# A nanobody against an Endozoicomonas SWIM zinc finger protein

The target is a SWIM zinc finger family protein from an unclassified Endozoicomonas, possibly one domain of it: MHSLNPDLIDLFRAKTAQRGVDYFRRNKVISLELDDETGILSGQVKGSEGRVYLVDIELNPYPDDPAEDAVSGTCTCPIQFNCKHVCALMLRAEKHFGRGSN

The starting binder is a 117-residue nanobody: QVQLVESGGGLVQAGDSLRLSCAASGRTSSLLYMGWFRQAPGKERERVASIFLFINRTDYADSVKGRFTISRDNAKRTLYLQMNTLKPEDTAVYYCAARSASNEVYWGQGTQVTVSS

Predicted complex (target, then binder):
């Protein structure tokens, strides 16, 4: 049984995080890739009724301006920015690349 | 609510190595990012190295690639910067920085590194 990182959940509004955790646990994240040159995390997340959304997550490696997010994500869903699909992909990325990949 | 304390600076000769440490305390489980910055006299603070903790991704400034290595000891909640093949241009005050999930930025007070030719 793996535990979720509460620090990632805190990036999102509470309802968004709740839905993102649900999507992660239900295996709605169907692809994940980290581009080593750009630092962009990309992936596909299943939505309702067979839809698949494309998610890109940008990591700012030098976020010395507190007005800029260290991590931000975009999605092809109607919400477009830091939605539940972004949250789900981030949780999957931590599991795969962080302490859960081994 | 996060406190950062740097150590390990000093006076060394060109070509020497140093290892900087940054001890983090407080709510360190909320951190997504940690990094090292430096500021030389009369210059602006510049980014040196960073790590995104949740995926263990490291990035380096071009001027230090291949010479410096950032790492973290999870058990000690300590960030390190291994600095090899030091040059006089590396002389600066080195600062540890961290960023939380809520985008709060924390800075240490810095440690002086002086590299003599």
């Amino acid at each position: 049984m793996h535990s979720l990182n509460p620090d990632l959940i805190d990036l999102f509004r509470a309802k968004t995080a709740q839905r993102g955790v649900d999507y992660f646990r239900r295996n709605k994240v169907i692809s994940l890739e980290l581009d080593d040159e750009t630092g962009i995390l990309s992936g596909q997340v299943k939505g309702s009724e067979g839809r698949v959304y494309l998610v890109d997550i940008e990591l700012n490696p030098y976020p010395d301006d507190p007005a800029e997010d260290a991590v931000s994500g975009t999605c092809t869903c109607p919400i477009q920015f830091n939605c539940k699909h972004v949250c789900a992909l981030m949780l999957r990325a931590e599991k795969h690349f962080g302490r859960g990949s081994n | 609510q996060v406190q950062l304390v740097e150590s390990g600076g000093g006076l060394v000769q060109a070509g020497d190595s140093l290892r900087l440490s940054c001890a983090a305390s407080g709510r360190t489980s909320s951190l997504l990012y940690m990094g090292w910055f430096r500021q030389a006299p009369g210059k602006e603070r510049e980014r040196v190295a960073s790590i995104f903790l949740f995926i263990n991704r490291t990035d380096y400034a071009d001027s230090v690639k291949g010479r410096f290595t950032i790492s973290r000891d999870n058990a000690k909640r300590t960030l390190y910067l291994q600095m090899n093949t030091l040059k006089p241009e590396d002389t600066a005050v080195y600062y540890c920085a961290a960023r939380s999930a809520s985008n709060e930025v924390y800075w240490g007070q810095g440690t002086q590194v002086t590299v003599s030719s």

Numbering is sequential along each chain and follows no antibody scheme. All structures and effects on binding here are computed, not measured.

The site combines helices and loops. The binder's CDR2 puts Phe52, Phe54 and Ile55 on a hydrophobic patch that includes target Leu8, Leu59, Val71, Ala93 and Phe97, while its Arg57 reaches the target's Asp36 loop. CDR1 and CDR3 share the target helix bearing Asp7, Asp10 and Leu11, and an acidic, proline-rich loop from Pro61 to Ala70. Each trial modifies the best design so far, the working design, and is compared with it.

## The Asp7 helix and the proline-rich loop

Trial 1, Ser29→Arg/Ser50→Gln: predicted binding deteriorates. The serines only graze target Asp7 and Pro61, respectively. With the longer side chains the binder cannot be placed reliably, so no new contacts explain the loss.

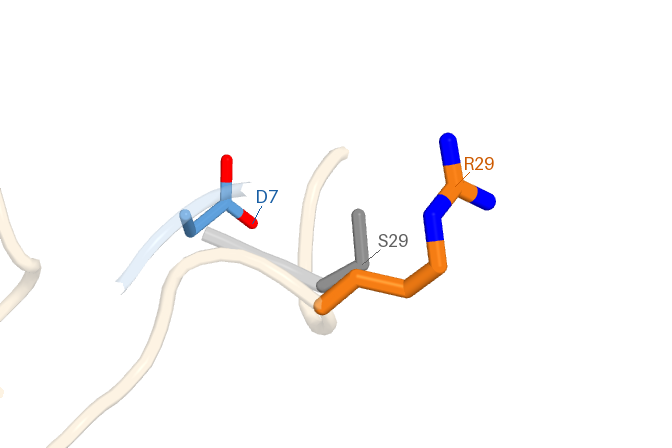
Ser29→Arg beside target Asp7, with the old side chain gray, the new one orange and target residues blue. Dashes in these pictures mark polar contacts in a single prediction; only those that persist from model to model count as bonds in the text.

Trial 2, Arg99→Tyr, seems about neutral for modelled binding and is not kept. Both side chains lie against target Pro63 and Ala70 and hydrogen-bond to the Glu68 backbone, and tyrosine also touches Asp69. A positive charge is apparently dispensable here, despite the acidic surroundings.

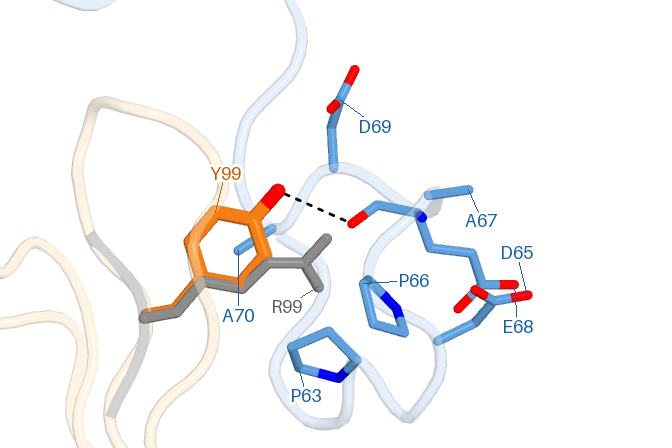
Arg99→Tyr among target Pro63, Glu68, Asp69 and Ala70.

With Arg57→Ser/Arg99→Gln in trial 3, predicted affinity falls sharply. The arginines bond to the target backbone at Asp36 and Glu68. Shorter side chains may not reach those anchors, but the variant has no dependable pose to check.

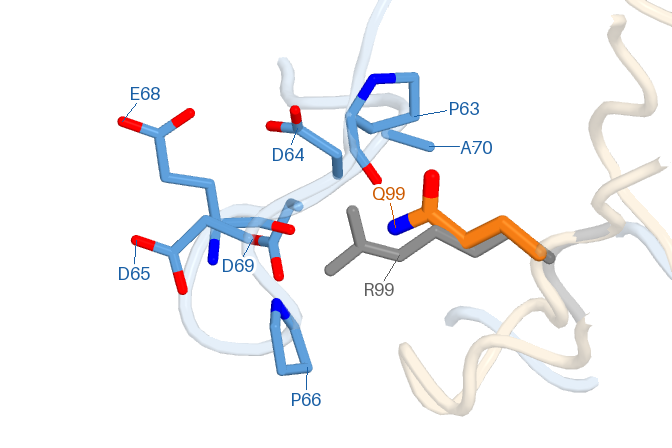
Arg99→Gln, laid onto the earlier pose, near target Pro63, Glu68 and Ala70.

After Leu31→Arg/Ala101→Leu in trial 4, computed binding moves downward. Binder Leu31 merely brushes target Asp7, whereas Ala101 sits against target Asp7, Asp10 and Leu11. Leucine could crowd that helix, though the new arrangement is too uncertain to say.

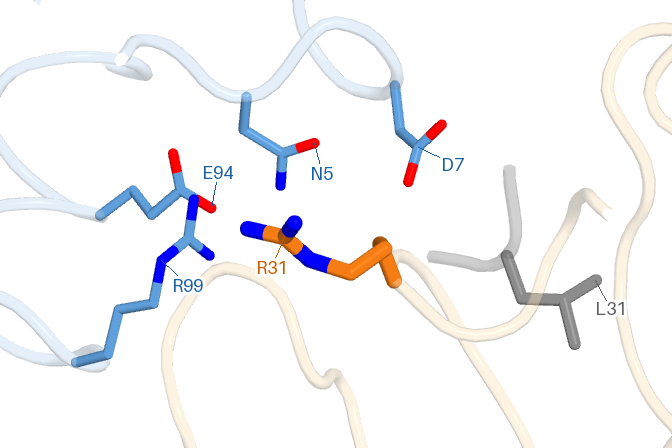
Leu31→Arg, laid onto the earlier pose, near target Asn5, Asp7 and Glu94.

The Ser30→His/Ile55→Leu variant of trial 5 looks like a far worse binder in the prediction. The backbone of binder Ser30 bonds to target Asp7, and Ile55 nestles against target Leu41, Ala93 and Phe97. No convincing complex forms, and neither replacement can be singled out.

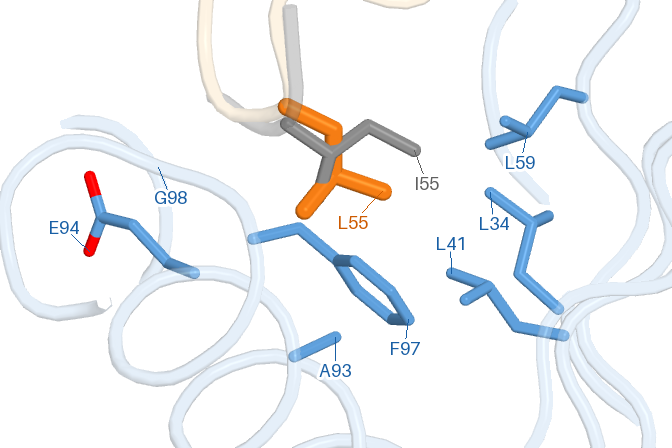
Ile55→Leu, laid onto the earlier pose, near target Leu41, Ala93 and Phe97.

Trial 6, Arg99→Trp/Ala101→Asp: predicted binding deteriorates severely, and the pose is unresolved. Since binder position 99 tolerates tyrosine, I suspect the new carboxylate, placed where alanine meets target Asp7 and Asp10. Tryptophan's bulk could also be responsible. The starting sequence remains the working design.

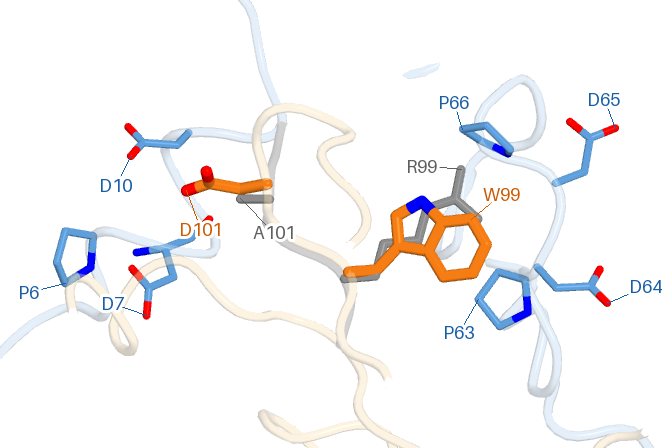
Arg99→Trp/Ala101→Asp, laid onto the earlier pose, near target Asp7, Asp10 and Pro63.

## The Asp36 loop and the hydrophobic patch

Trial 7, Arg57→Tyr/Asp59→Arg, seems to help modelled binding, and both replacements are carried forward. Tyrosine keeps the bond to the target's Asp36 backbone, adds one to Gly39, and rests on both residues and on target Leu59. Binder position 59 stays peripheral, though arginine near target Asp36 and Glu37 plausibly suits the local charge better than aspartate.

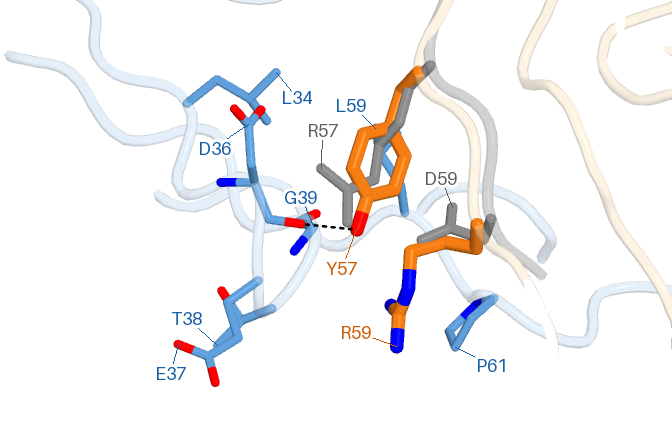
Arg57→Tyr/Asp59→Arg beside target Asp36, Glu37, Gly39 and Leu59.

With Met34→Gln/Phe54→Met in trial 8, predicted affinity rises, and this becomes the working design. Binder residue 54 keeps target Glu94 and trades Leu8 for Met90, perhaps because a flexible chain follows the surface more easily than a ring. Residue 34, previously without a steady contact, just skims target Pro61 and Pro63. Binder Arg47 also gains a salt bridge to target Asp64, so the gain has several possible sources.

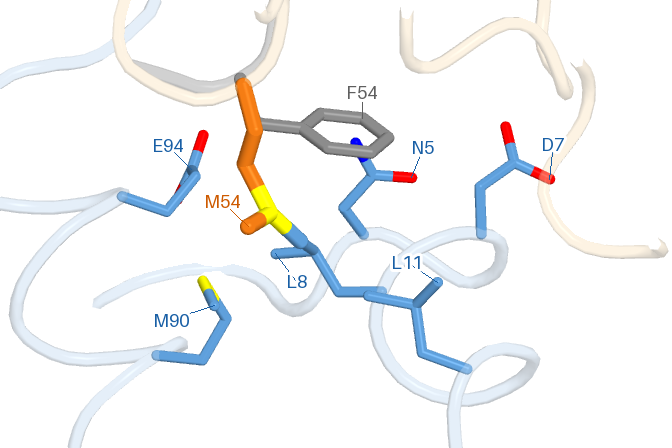
Phe54→Met among target Leu8, Met90 and Glu94.

After Ile55→Pro/Arg99→Phe in trial 9, computed binding moves steeply downward, with no trustworthy pose. Proline may distort CDR2 where it meets target Ala93 and Phe97, and a phenylalanine side chain cannot reproduce arginine's hydrogen bond, now to the target's Asp65 backbone.

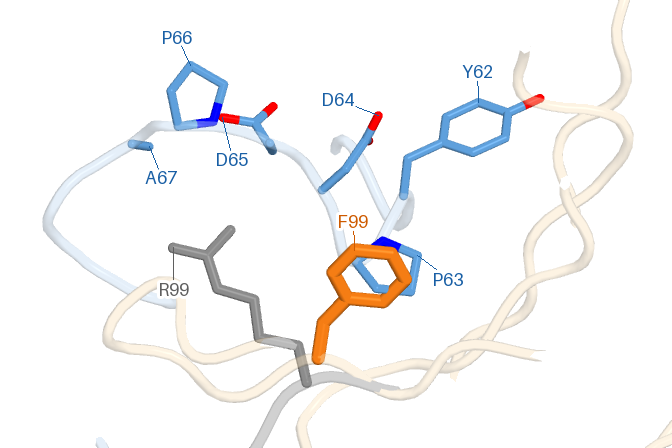
Arg99→Phe, laid onto the earlier pose, near target Pro63, Asp64 and Asp65.

The Ile55→Val variant of trial 10 looks like a worse binder in the model. Valine still touches target Ala93 and Phe97, so the local contacts do not explain the drop. Further away, binder Tyr57 and Arg59 lose their packing against target Pro61 and Tyr62, suggesting a shift in how CDR2 sits.

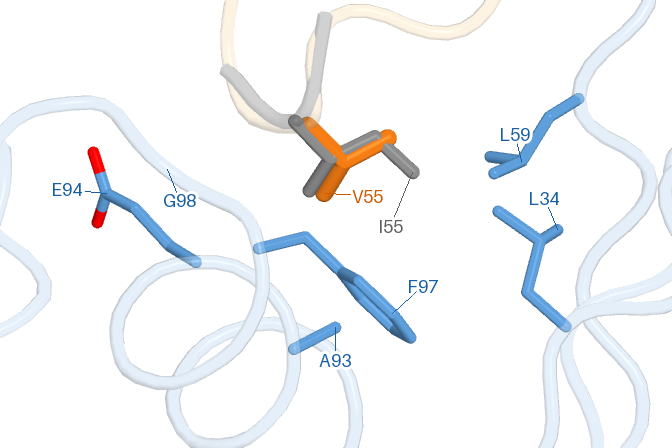
Ile55→Val beside target Leu34, Ala93 and Phe97.

## The CDR1 side of the interface

Trial 11, Ser29→Thr/Leu32→Ile: predicted binding deteriorates. Binder position 29 stays at the fringe, while residue 32 moves from target Leu11 to Asp7 and Ala70. Hydrogen bonds are both gained and lost elsewhere, leaving no clear cause.

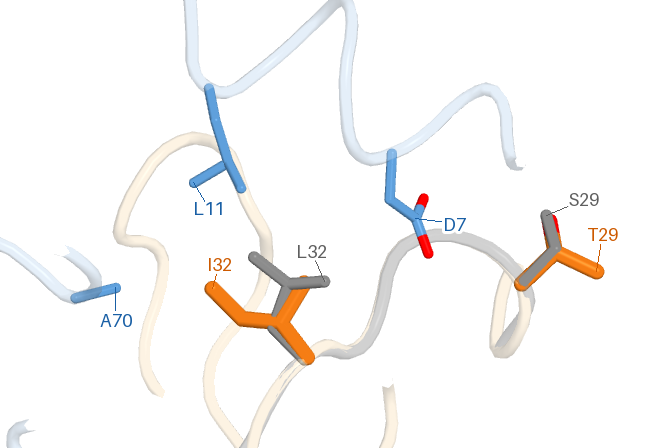
Ser29→Thr/Leu32→Ile near target Asp7, Leu11 and Ala70.

Trial 12, Tyr33→Ser, seems to help modelled binding and is kept. Tyrosine covers target Pro61, Pro63 and Ala70 and bonds to the Ala70 backbone, while serine retains only Pro61. However, binder Phe52 gains packing against target Pro61 and Val71, and binder Asn56 bonds to the target's Phe97 backbone. My reading is that removing the ring lets CDR2 settle, so even a side chain rich in contacts can hold its neighbours back.

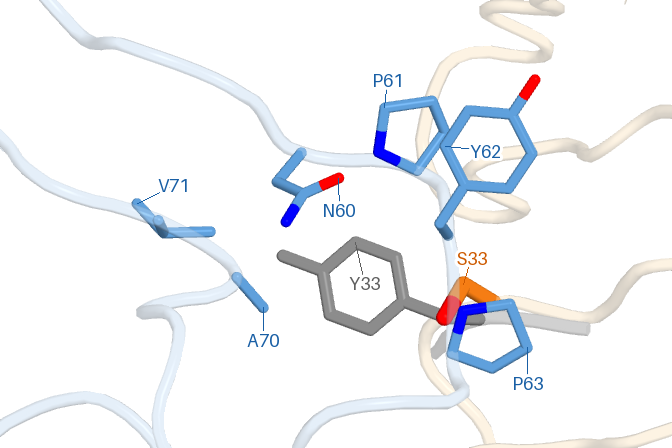
Tyr33→Ser beside target Pro61, Pro63 and Ala70.

## The CDR2 face and its flanks

With Tyr57→Glu/Ala101→Gly in trial 13, predicted affinity falls a long way. Glutamate touches target Leu34 but gives up tyrosine's backbone bonds and brings a like charge close to Asp36. Glycine lacks the methyl group that rests on target Asp10. Either replacement could contribute.

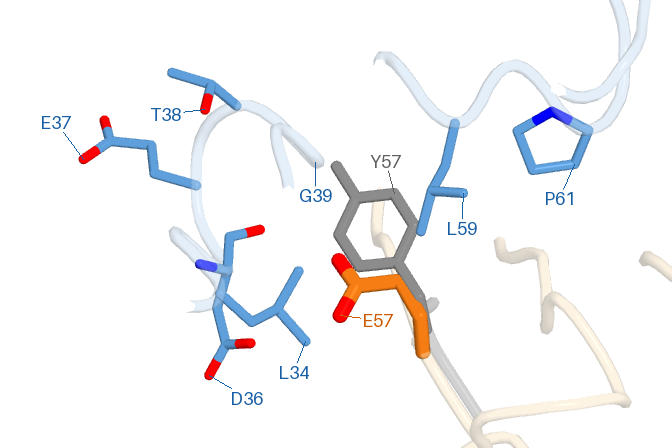
Tyr57→Glu near target Leu34, Asp36 and Gly39.

After Ser29→Asn/Phe52→Arg in trial 14, computed binding moves far downward. Binder residue 29 remains marginal. Arginine keeps target Pro61 and bonds to the Ala70 backbone, but abandons Leu59, Val71 and Met90. A polar contact probably cannot repay that loss of hydrophobic packing.

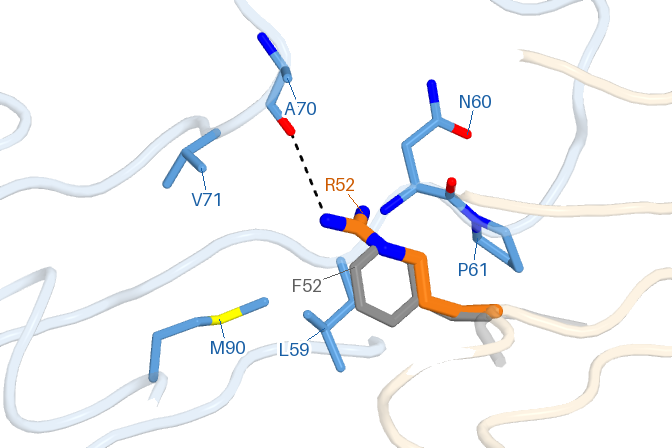
Phe52→Arg among target Leu59, Pro61, Ala70, Val71 and Met90.

The Ser33→Tyr/Met54→Phe variant of trial 15 is predicted to engage the target much less strongly than the working design. Both starting rings return: tyrosine regains target Pro63, and phenylalanine exchanges target Glu94 for Leu59. Meanwhile binder Arg47 loses its salt bridge and Ser50 its packing. This agrees with trials 8 and 12, and suggests that bulk here unseats other contacts.

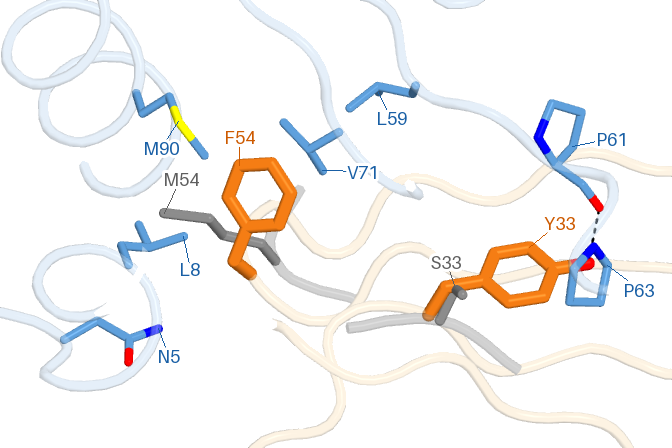
Ser33→Tyr/Met54→Phe near target Leu8, Leu59, Pro61, Pro63 and Met90.

Trial 16, Tyr57→Thr: predicted binding deteriorates. Threonine hardly reaches the target, and the bonds and packing at target Asp36 and Gly39 disappear. This single replacement supports a role for tyrosine itself, presumably through its reach and flat ring.

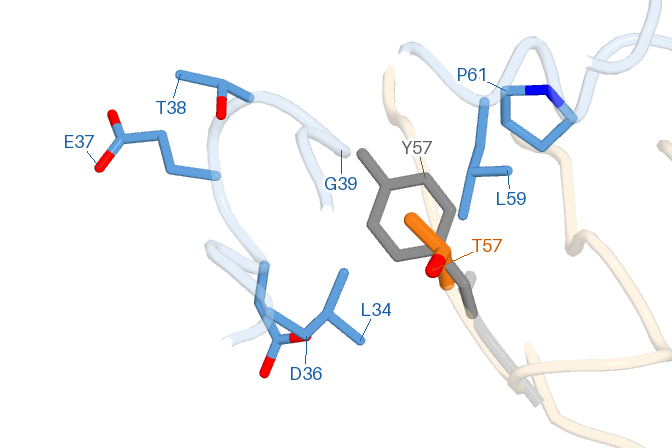
Tyr57→Thr beside target Asp36, Gly39 and Pro61.

With Ile55→Val/Ala101→Ser in trial 17, predicted affinity rises, and both replacements are kept. Valine holds target Leu34, Ala93 and Phe97 but releases Leu59. Serine keeps alanine's contact with target Asp10, adds a hydrogen bond to it and touches Asp7. Valine alone was unfavourable in trial 10, which points toward serine, but the working design has since changed and serine is never tested alone.

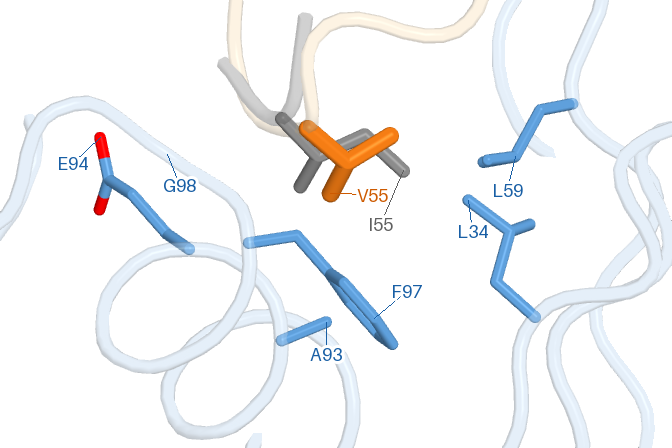
Ile55→Val among target Leu34, Leu59, Ala93 and Phe97.

The Ser33→Asp/Met54→Tyr variant of trial 18 looks like a far worse binder in the model and finds no reliable placement. Serine lies on target Pro61, and methionine on target Leu8, Met90 and Glu94. A carboxylate beside the acidic loop and a bulky polar ring on the patch are both plausible liabilities.

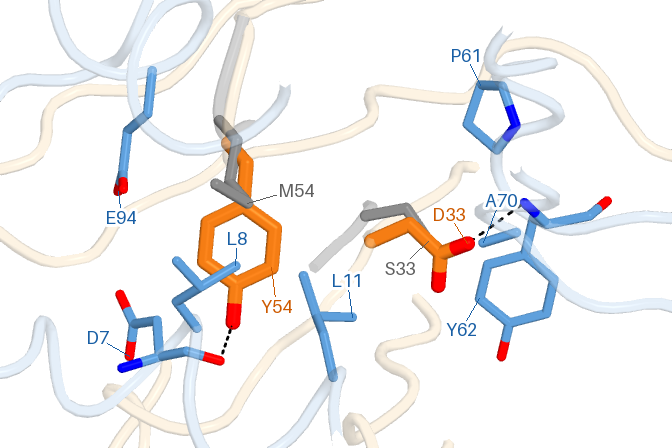
Ser33→Asp/Met54→Tyr, laid onto the earlier pose, near target Leu8, Pro61 and Glu94.

## The whole interface

The best design comes from trial 17 and is predicted to bind far better than the start, with a confidently modelled interface. It carries Tyr33→Ser/Met34→Gln/Phe54→Met/Ile55→Val/Arg57→Tyr/Asp59→Arg/Ala101→Ser.

Its sequence is: QVQLVESGGGLVQAGDSLRLSCAASGRTSSLLSQGWFRQAPGKERERVASIFLMVNYTRYADSVKGRFTISRDNAKRTLYLQMNTLKPEDTAVYYCAARSSSNEVYWGQGTQVTVSS

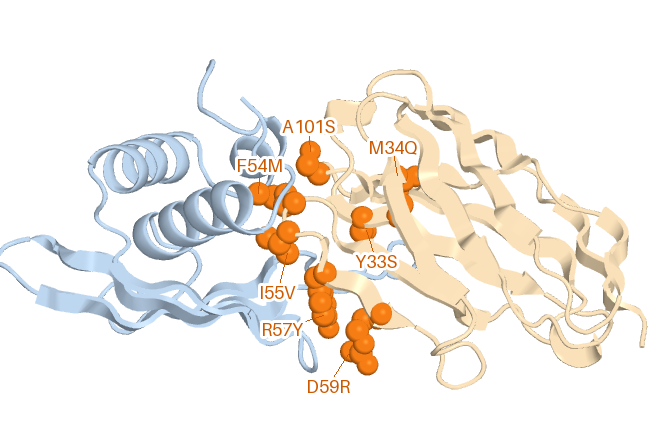
The final complex, with the target pale blue, the binder pale orange and side chains that differ from the start as orange spheres.

The predictions favour a hydrophobic CDR2 centre: phenylalanine at 52 over target Leu59 and Val71, flexible methionine at 54 against target Met90, and a branched aliphatic residue at 55 against target Ala93 and Phe97. Whether that is isoleucine or valine may depend on its context. Alongside, they favour tyrosine at 57 to reach the backbone of the target's Asp36 loop, and a small, neutral residue at 33.

At the acidic rim, the favoured design offers hydrogen-bond donors and some positive charge. Binder Ser101 meets target Asp10, Arg47 pairs with target Asp64, and Arg99 bonds to the backbone of the proline-rich loop, a job tyrosine also does in the starting design.

The predictions argue against shortening binder residue 57 or restoring tyrosine at 33. They also disfavour acids at 33, 57 and 101, arginine at 52, rings at 54 and proline at 55, though those warnings all rest on paired replacements.